A leucine on one of the target's strands sits at the middle of this site, with prolines and other leucines nearby and histidines and an arginine toward the edge. The target is a toluene monooxygenase sequence from Pseudonocardiaceae, and the binder is a 93-residue helical minibinder.

Target: MTDVTHEPQLVPLNGIFADDYSQLLIPVMSDDTLAVVAEKIAHHSEGKRVRKRDKAKVVYHEGRKVPMHLTVAEAGIGPLDHVRVDYED

Starting binder: SIIDEEKKDLEAIQALLQEMKKHAKNDEEYADQIKDIEITIKYLEKKVDKAEEDGESEEKKRSLLNIMRKLVRMIKAILFEIKEHIARRKKKQ

Co-folded model of the target and the binder:
Amino acid sequence: MTDVTHEPQLVPLNGIFADDYSQLLIPVMSDDTLAVVAEKIAHHSEGKRVRKRDKAKVVYHEGRKVPMHLTVAEAGIGPLDHVRVDYED
Amino acid sequence: SIIDEEKKDLEAIQALLQEMKKHAKNDEEYADQIKDIEITIKYLEKKVDKAEEDGESEEKKRSLLNIMRKLVRMIKAILFEIKEHIARRKKKQ
Repeated sequence: MTDVTHEPQLVPLNGIFADDYSQLLIPVMSDDTLAVVAEKIAHHSEGKRVRKRDKAKVVYHEGRKVPMHLTVAEAGIGPLDHVRVDYED
Repeated sequence: SIIDEEKKDLEAIQALLQEMKKHAKNDEEYADQIKDIEITIKYLEKKVDKAEEDGESEEKKRSLLNIMRKLVRMIKAILFEIKEHIARRKKKQ
């Protein structure tokens, strides 16, 4: 029996944050929440190329906002999927 | 031959990564991105080695190879974008 759904696995994502001008390869874990994923993607440019704002972050996958408490696995986010992070309005 | 294609893809990624380390050596904005790429490559190398060691099915090996090929294309695009952005920034200085 494969252990893909129980053990945390590395899930490399194609991420982009707010006004950043390049896509990012972001290694996340399958049991990371989308809140954690958002911070991992933002880490590369928040407070640097992208101005930090005092607003919560949201995650989009397949053009839909994803509930932030879900894990990567629960959200059905797979390797090399596109994930966009932005500040909420 | 499937394994040989995988090793060839890994060699191409490693060559590109070494080139990009030179271009981003003193650029903090991209050093973390290059580190994340290295982490991902090392993870996939371990997955490939384990799949060979455990005698995984051809279906599972082919699935891993498909992920690897997509990753190679993505890393090439990212590294090219980083290289272009660094070059544009240096001209601006």

All structures and effects here come from a model's prediction of the interface, not from measurement. The binder's second and third helices meet over target Leu25. Every change is to the binder, the residues it touches are the target's, and each round is compared with the template, the best design so far.

## Round 1

Glutamine 33 goes to valine, isoleucine 37 to arginine and lysine 47 to arginine. Gln33 packs on target Leu24, Ile37 on Leu25, and Lys47 has no steady partner. The variant's engagement likely fades sharply, and the model cannot place it reliably. Putting a charge against Leu25 could be costly, but these changes can't be separated.

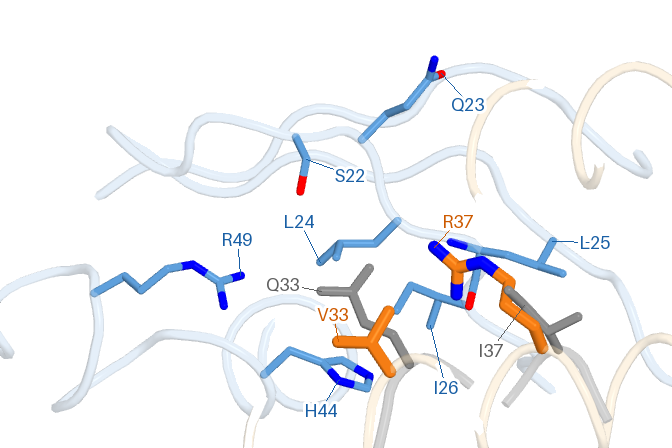
Glutamine 33 to valine and isoleucine 37 to arginine, laid onto the earlier pose near target Leu24 and Leu25, with old side chains gray, new ones orange and target residues blue. The close-ups each come from a single predicted structure, whose polar contacts are dashed; the text counts only contacts that most of the models share.

## Round 2

Glutamine 33, against target Leu24, goes to leucine. From what the model says, this likely diminishes binding greatly, again leaving no dependable pose. Despite its greasy neighbor, the position seems to need a polar tip.

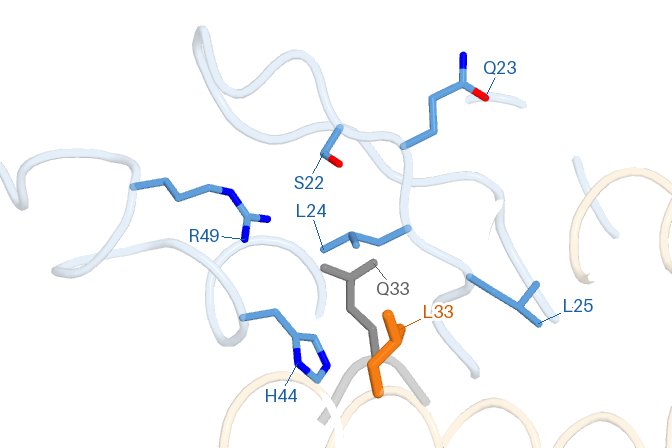
Glutamine 33 to leucine, near target Leu24, Leu25 and His44.

## Round 3

Aspartate 36 and isoleucine 75 go to tryptophan, and histidine 85 to tyrosine. Asp36 touches target Pro27 and hydrogen-bonds to His44, Ile75 packs on Leu25, and His85 bonds to Tyr21. The set is expected to lower affinity steeply. No convincing complex emerges, perhaps because tryptophans crowd the center.

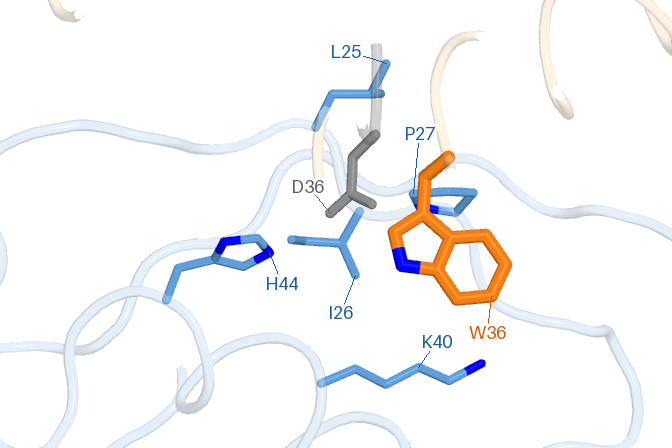
Aspartate 36 to tryptophan, near target Pro27 and His44.

## Round 4

Leucine 44, with no consistent target contact, goes to tyrosine. The binder's predicted hold tightens greatly, and this becomes the template. Tyr44 reaches target Pro12, and aromatic rings stack well on proline, which probably explains the gain. Binder Gln33 also picks up a hydrogen bond to the backbone of target Leu25.

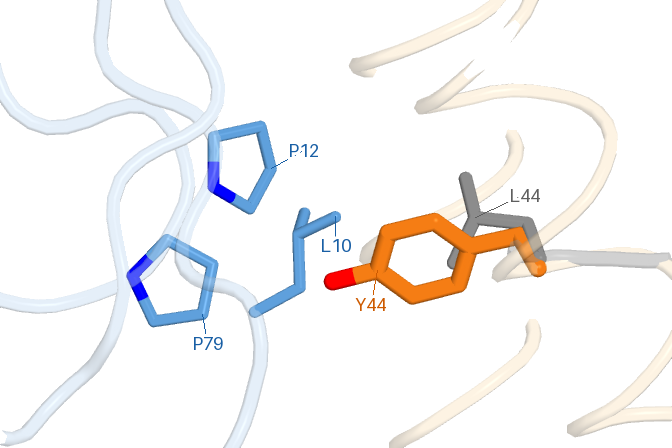
Leucine 44 to tyrosine, near target Leu10, Pro12 and Pro79.

## Round 5

Tyrosine 30 goes to histidine, isoleucine 37 to valine and leucine 71 to alanine. Tyr30 grazes target Arg49, Ile37 packs on Leu25, and Leu71 on Leu25 and Leu80. This binder is predicted to underperform the template. His30 bonds to target Tyr21 and Val37 keeps Leu25, but Ala71 reaches only Leu80, possibly leaving a hollow in the core.

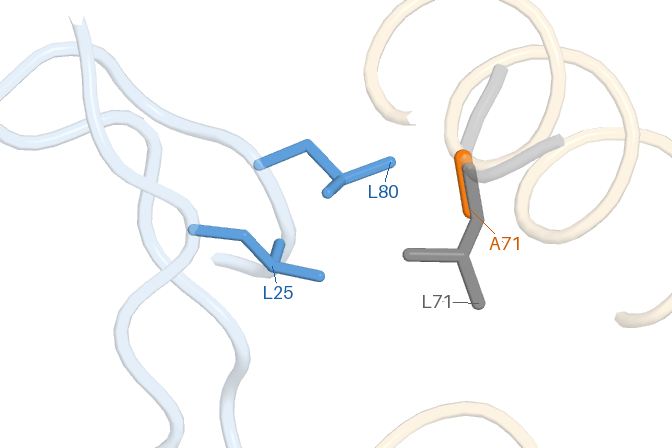
Leucine 71 to alanine, near target Leu25 and Leu80.

## Round 6

Glutamate 28 goes to histidine, glutamate 29 to leucine, glutamine 33 to glutamate and tyrosine 43 to phenylalanine. Glu28 brushes target Lys48, Glu29 pairs with Arg49, Gln33 holds Leu24 and the Leu25 backbone, and Tyr43 packs on Leu10 and bonds to its backbone. On this prediction, binding would be much weaker. Glu33 turns to target His44, Phe43 keeps only its packing, and His28 and Leu29 find no partner. Losing the salt bridge and backbone bonds together plausibly explains it.

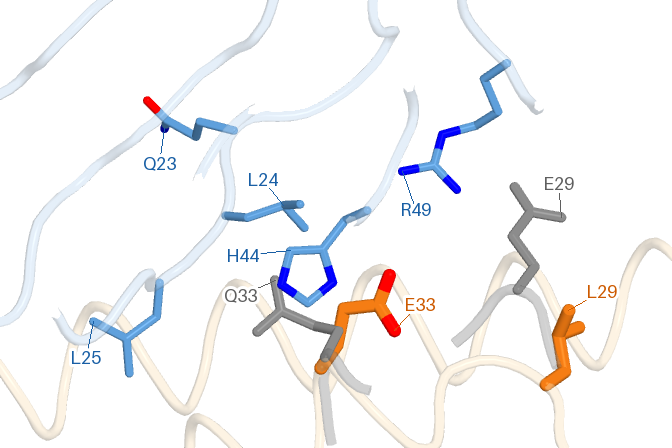
Glutamine 33 to glutamate and glutamate 29 to leucine, near target Leu24, His44 and Arg49.

## Round 7

Glutamate 28 goes to phenylalanine, tyrosine 30 to arginine, glutamine 33 to glutamate and isoleucine 37 to methionine. The old residues skim target Lys48, skim Arg49, grip the Leu24–Leu25 strand and pack on Leu25, respectively. Engagement likely remains steady, and the template stays. Glu33 takes over the bridge to target Arg49 from binder Glu29, and Met37 still covers Leu25. Arg30 bonds to target Tyr21 and Ser22 but sits near Arg49's like charge, so gains and losses may cancel.

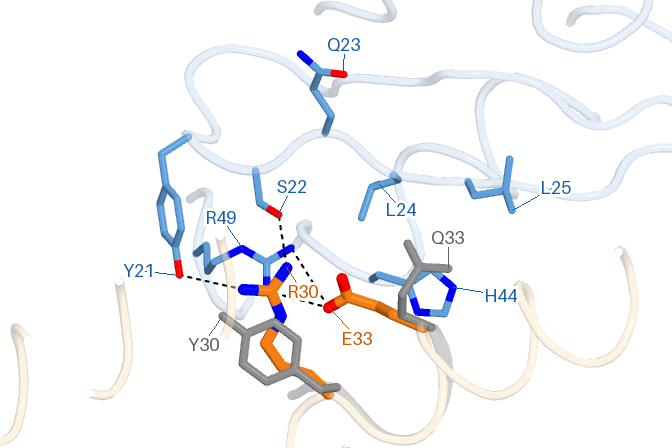
Glutamine 33 to glutamate and tyrosine 30 to arginine, near target Tyr21, Ser22 and Arg49.

## Round 8

Aspartate 36, which packs on target Pro27 and bonds to His44, goes to isoleucine. The model says this likely diminishes binding. Ile36 packs on Leu25 and Pro27, but the His44 bond goes, as does binder Asp32's bond to target His43. Extra nonpolar contact apparently doesn't repay those losses.

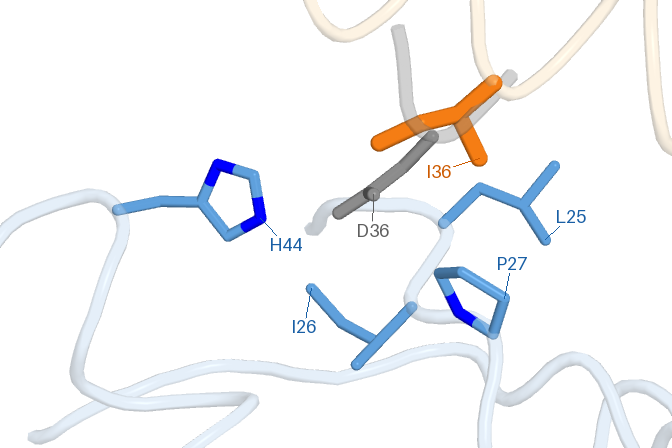
Aspartate 36 to isoleucine, near target Leu25, Pro27 and His44.

## Round 9

Aspartate 32 goes to glutamate, aspartate 36 to isoleucine, tyrosine 43 to phenylalanine and glutamate 84 to arginine. The aspartates bond to target His43 and His44, Tyr43 holds Leu10, and Glu84 has no regular contact. These changes are expected to lower affinity. Both histidine bonds and the Leu10 backbone bond vanish, and Arg84 engages nothing. Ile36 alone could account for the drop.

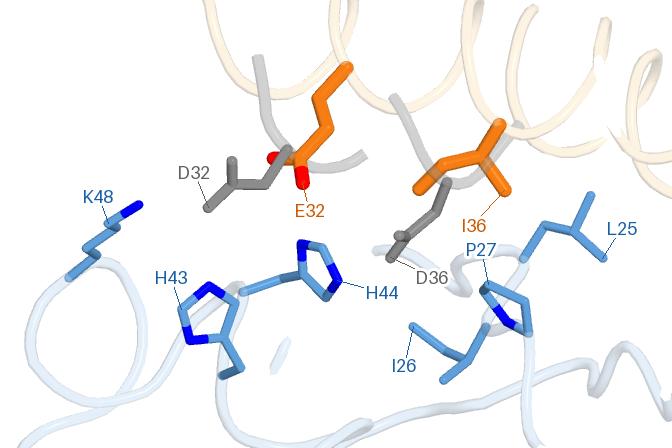
Aspartate 36 to isoleucine and aspartate 32 to glutamate, near target Pro27, His43 and His44.

## Round 10

Isoleucine 37, on target Leu25, goes to valine. The modelled hold is essentially unchanged, so the template stays. Val37 still reaches Leu25, suggesting the extra carbon is dispensable and that round 5's loss came from its other changes.

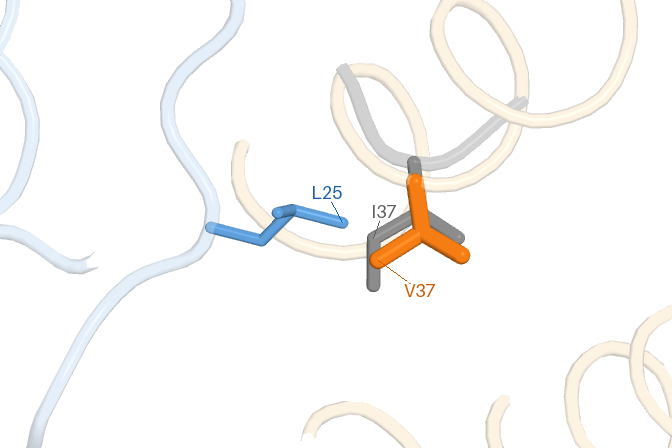
Isoleucine 37 to valine, beside target Leu25.

## Round 11

Lysine 8 goes to arginine, aspartate 36 to isoleucine, threonine 40 to valine and tyrosine 43 to phenylalanine. Lys8 has no target partner, Asp36 holds Pro27 and His44, Thr40 packs on Pro12 and Leu25, and Tyr43 holds Leu10. This variant is predicted to underperform the template. Val40 keeps threonine's contacts, while the bonds to both target histidines and Leu10 disappear. Ile36 is again the likely liability.

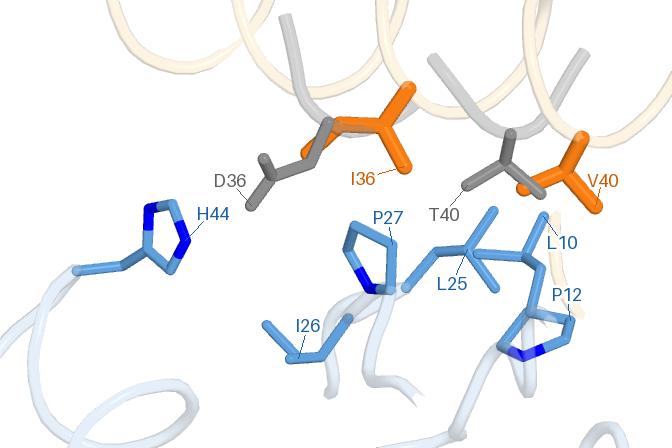
Aspartate 36 to isoleucine and threonine 40 to valine, near target Pro12, Leu25, Pro27 and His44.

## Round 12

Threonine 40 goes to valine, methionine 74 to leucine and histidine 85 to arginine. In the template, Thr40 touches target Pro12 and Leu25, Met74 touches Asn14 and Leu80, and His85 no longer has a stable contact. On this prediction, binding would be stronger, and all three changes carry forward. Val40 adds target Pro27, and Leu74 lies on Asn14, Gln23 and Leu25. Arg85 forms a salt bridge with target Asp20 and bonds to Ser22, despite nearby Arg49. Either the fuller packing or the new charge pair could be responsible.

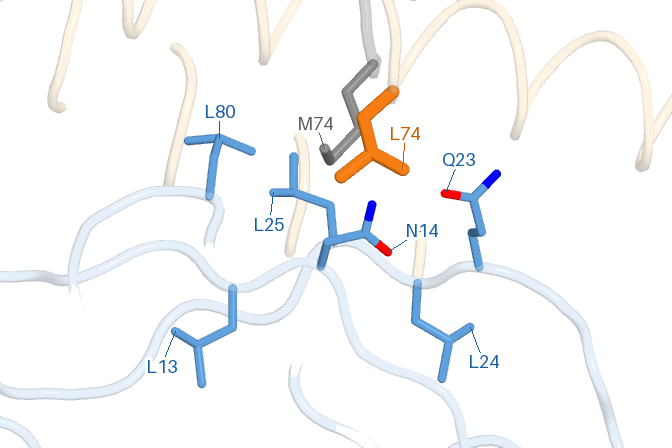
Methionine 74 to leucine, near target Asn14, Gln23, Leu25 and Leu80.

## Round 13

Tyrosine 30 goes to phenylalanine, isoleucine 37 to valine, glutamate 81 to glutamine and lysine 92 to asparagine. Ile37 packs on target Leu25, Glu81 bonds to Ser22, and the others lack steady contacts. Engagement likely intensifies, making this the template. Gln81 rests on Ser22 and bonds to the backbone of target Gln23, while the other positions gain little or nothing. An amide can donate a hydrogen bond where a carboxylate cannot, a plausible cause though not isolated here.

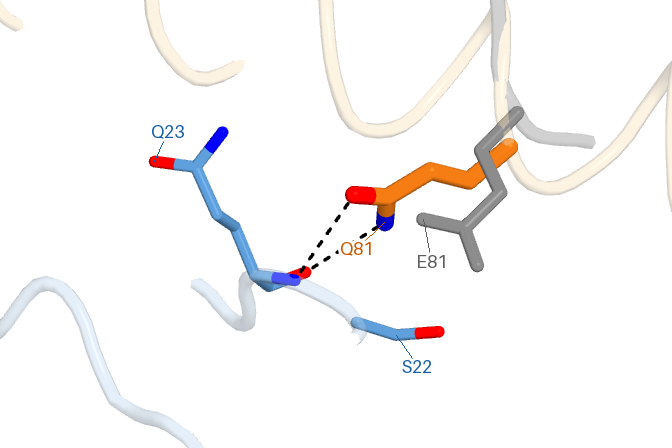
Glutamate 81 to glutamine, near target Ser22 and Gln23.

## Round 14

Isoleucine 67 goes to lysine, alanine 77 to leucine and glutamine 81 to methionine. Ile67 packs on target Pro79, Ala77 just reaches Gln23, and Gln81 holds Ser22 and the Gln23 backbone. By the model's account, this likely diminishes binding. Lys67 keeps Pro79 and Leu77 packs on Gln23, but Met81 shifts to target Tyr21. The backbone bond goes, along with binder Arg85's links to target Asp20 and Ser22, which probably outweighs the added packing.

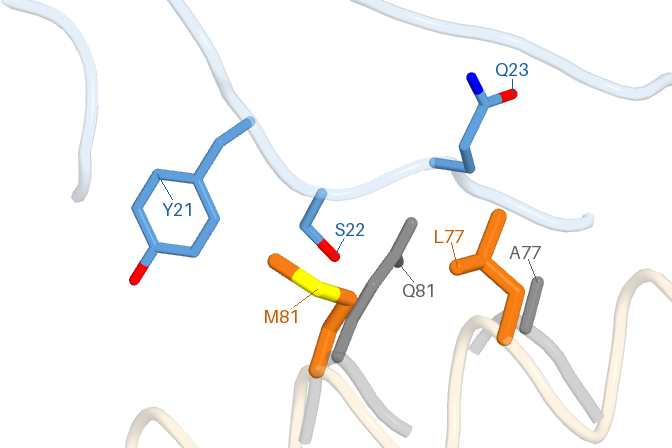
Glutamine 81 to methionine and alanine 77 to leucine, near target Tyr21, Ser22 and Gln23.

## Round 15

Isoleucine 39 goes to threonine, and leucine 74 and glutamine 81 to phenylalanine. Ile39 touches target Pro27, Leu74 touches Asn14, Gln23 and Leu25, and Gln81 holds Ser22 and Gln23. The combination is expected to lower affinity. Thr39 keeps Pro27, Phe74 adds Leu24, and Phe81 lies on Tyr21 and Ser22. The same polar links as in round 14 disappear, suggesting that a nonpolar residue 81 unsettles this corner.

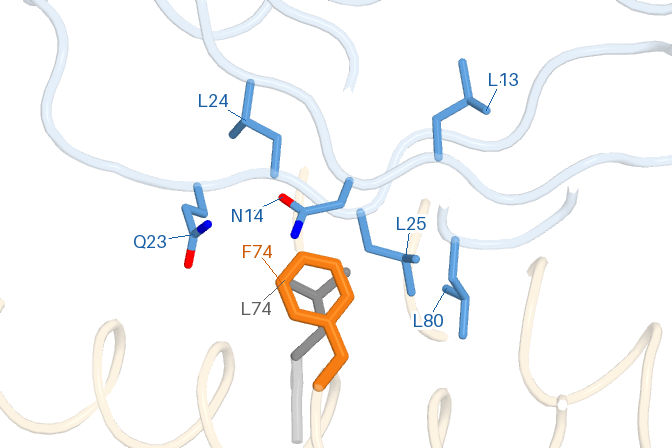
Leucine 74 to phenylalanine, near target Asn14, Gln23, Leu24 and Leu25.

## Round 16

Glutamate 29 goes to lysine, glutamine 33 and aspartate 36 to asparagine, and leucine 74 to methionine. The old residues engage target Arg49, the Leu24–Leu25 strand, Pro27 with His44, and the patch from Asn14 to Leu25, respectively. The predicted hold loosens greatly. Both asparagines bond to the target backbone and Met74 packs broadly, but Lys29 moves to Ser22, abandoning the Arg49 bridge. Binder Asp32 also switches from target His43 to His44. Charge reversal beside the arginine is a reasonable suspect, though it isn't tested alone.

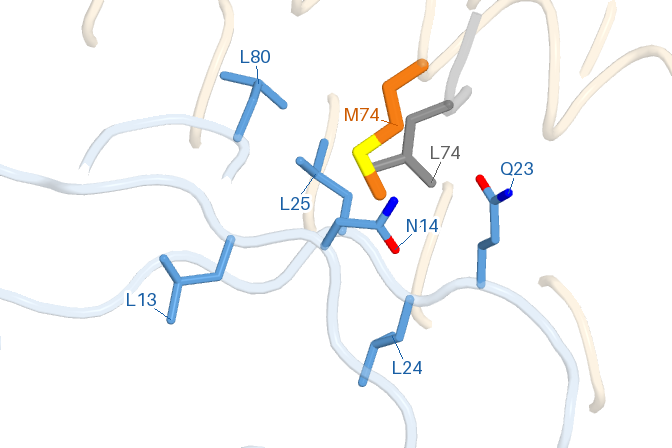
Leucine 74 to methionine, near target Asn14, Leu24, Leu25 and Leu80.

## What the target wants

The best design is round 13's, which also carries the changes from rounds 4 and 12 and is predicted to bind far better than the start.

Final binder: SIIDEEKKDLEAIQALLQEMKKHAKNDEEFADQIKDVEIVIKYYEKKVDKAEEDGESEEKKRSLLNIMRKLVRLIKAILFQIKERIARRKKNQ

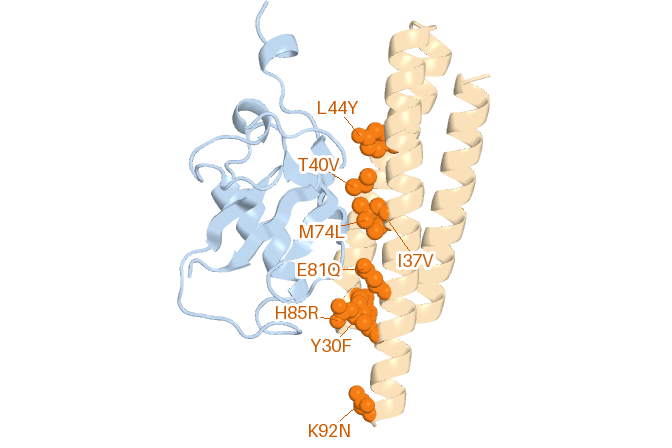
The final complex, with the target pale blue, the binder pale orange and side chains that differ from the start as orange spheres.

The predictions favor small to medium aliphatic side chains around target Leu25, supplied by binder Val37, Val40, Leu71, Leu74, Ile75 and Ile78. Beside that core they favor aromatic rings, especially binder Tyr44 on target Pro12, with Tyr43 on Leu10.

At the rim they favor polar partners: binder Asp32 and Asp36 for target His43 and His44, an acid such as Glu29 for Arg49, Gln33 and Gln81 for the backbone at Leu25 and Gln23, and Arg85 for Asp20. They most clearly disfavor leucine at binder position 33 and isoleucine at 36. On evidence from combined changes, also avoid a nonpolar residue at 81, leaving target Arg49 unpaired, and putting a charge, a tryptophan or a gap against target Leu25.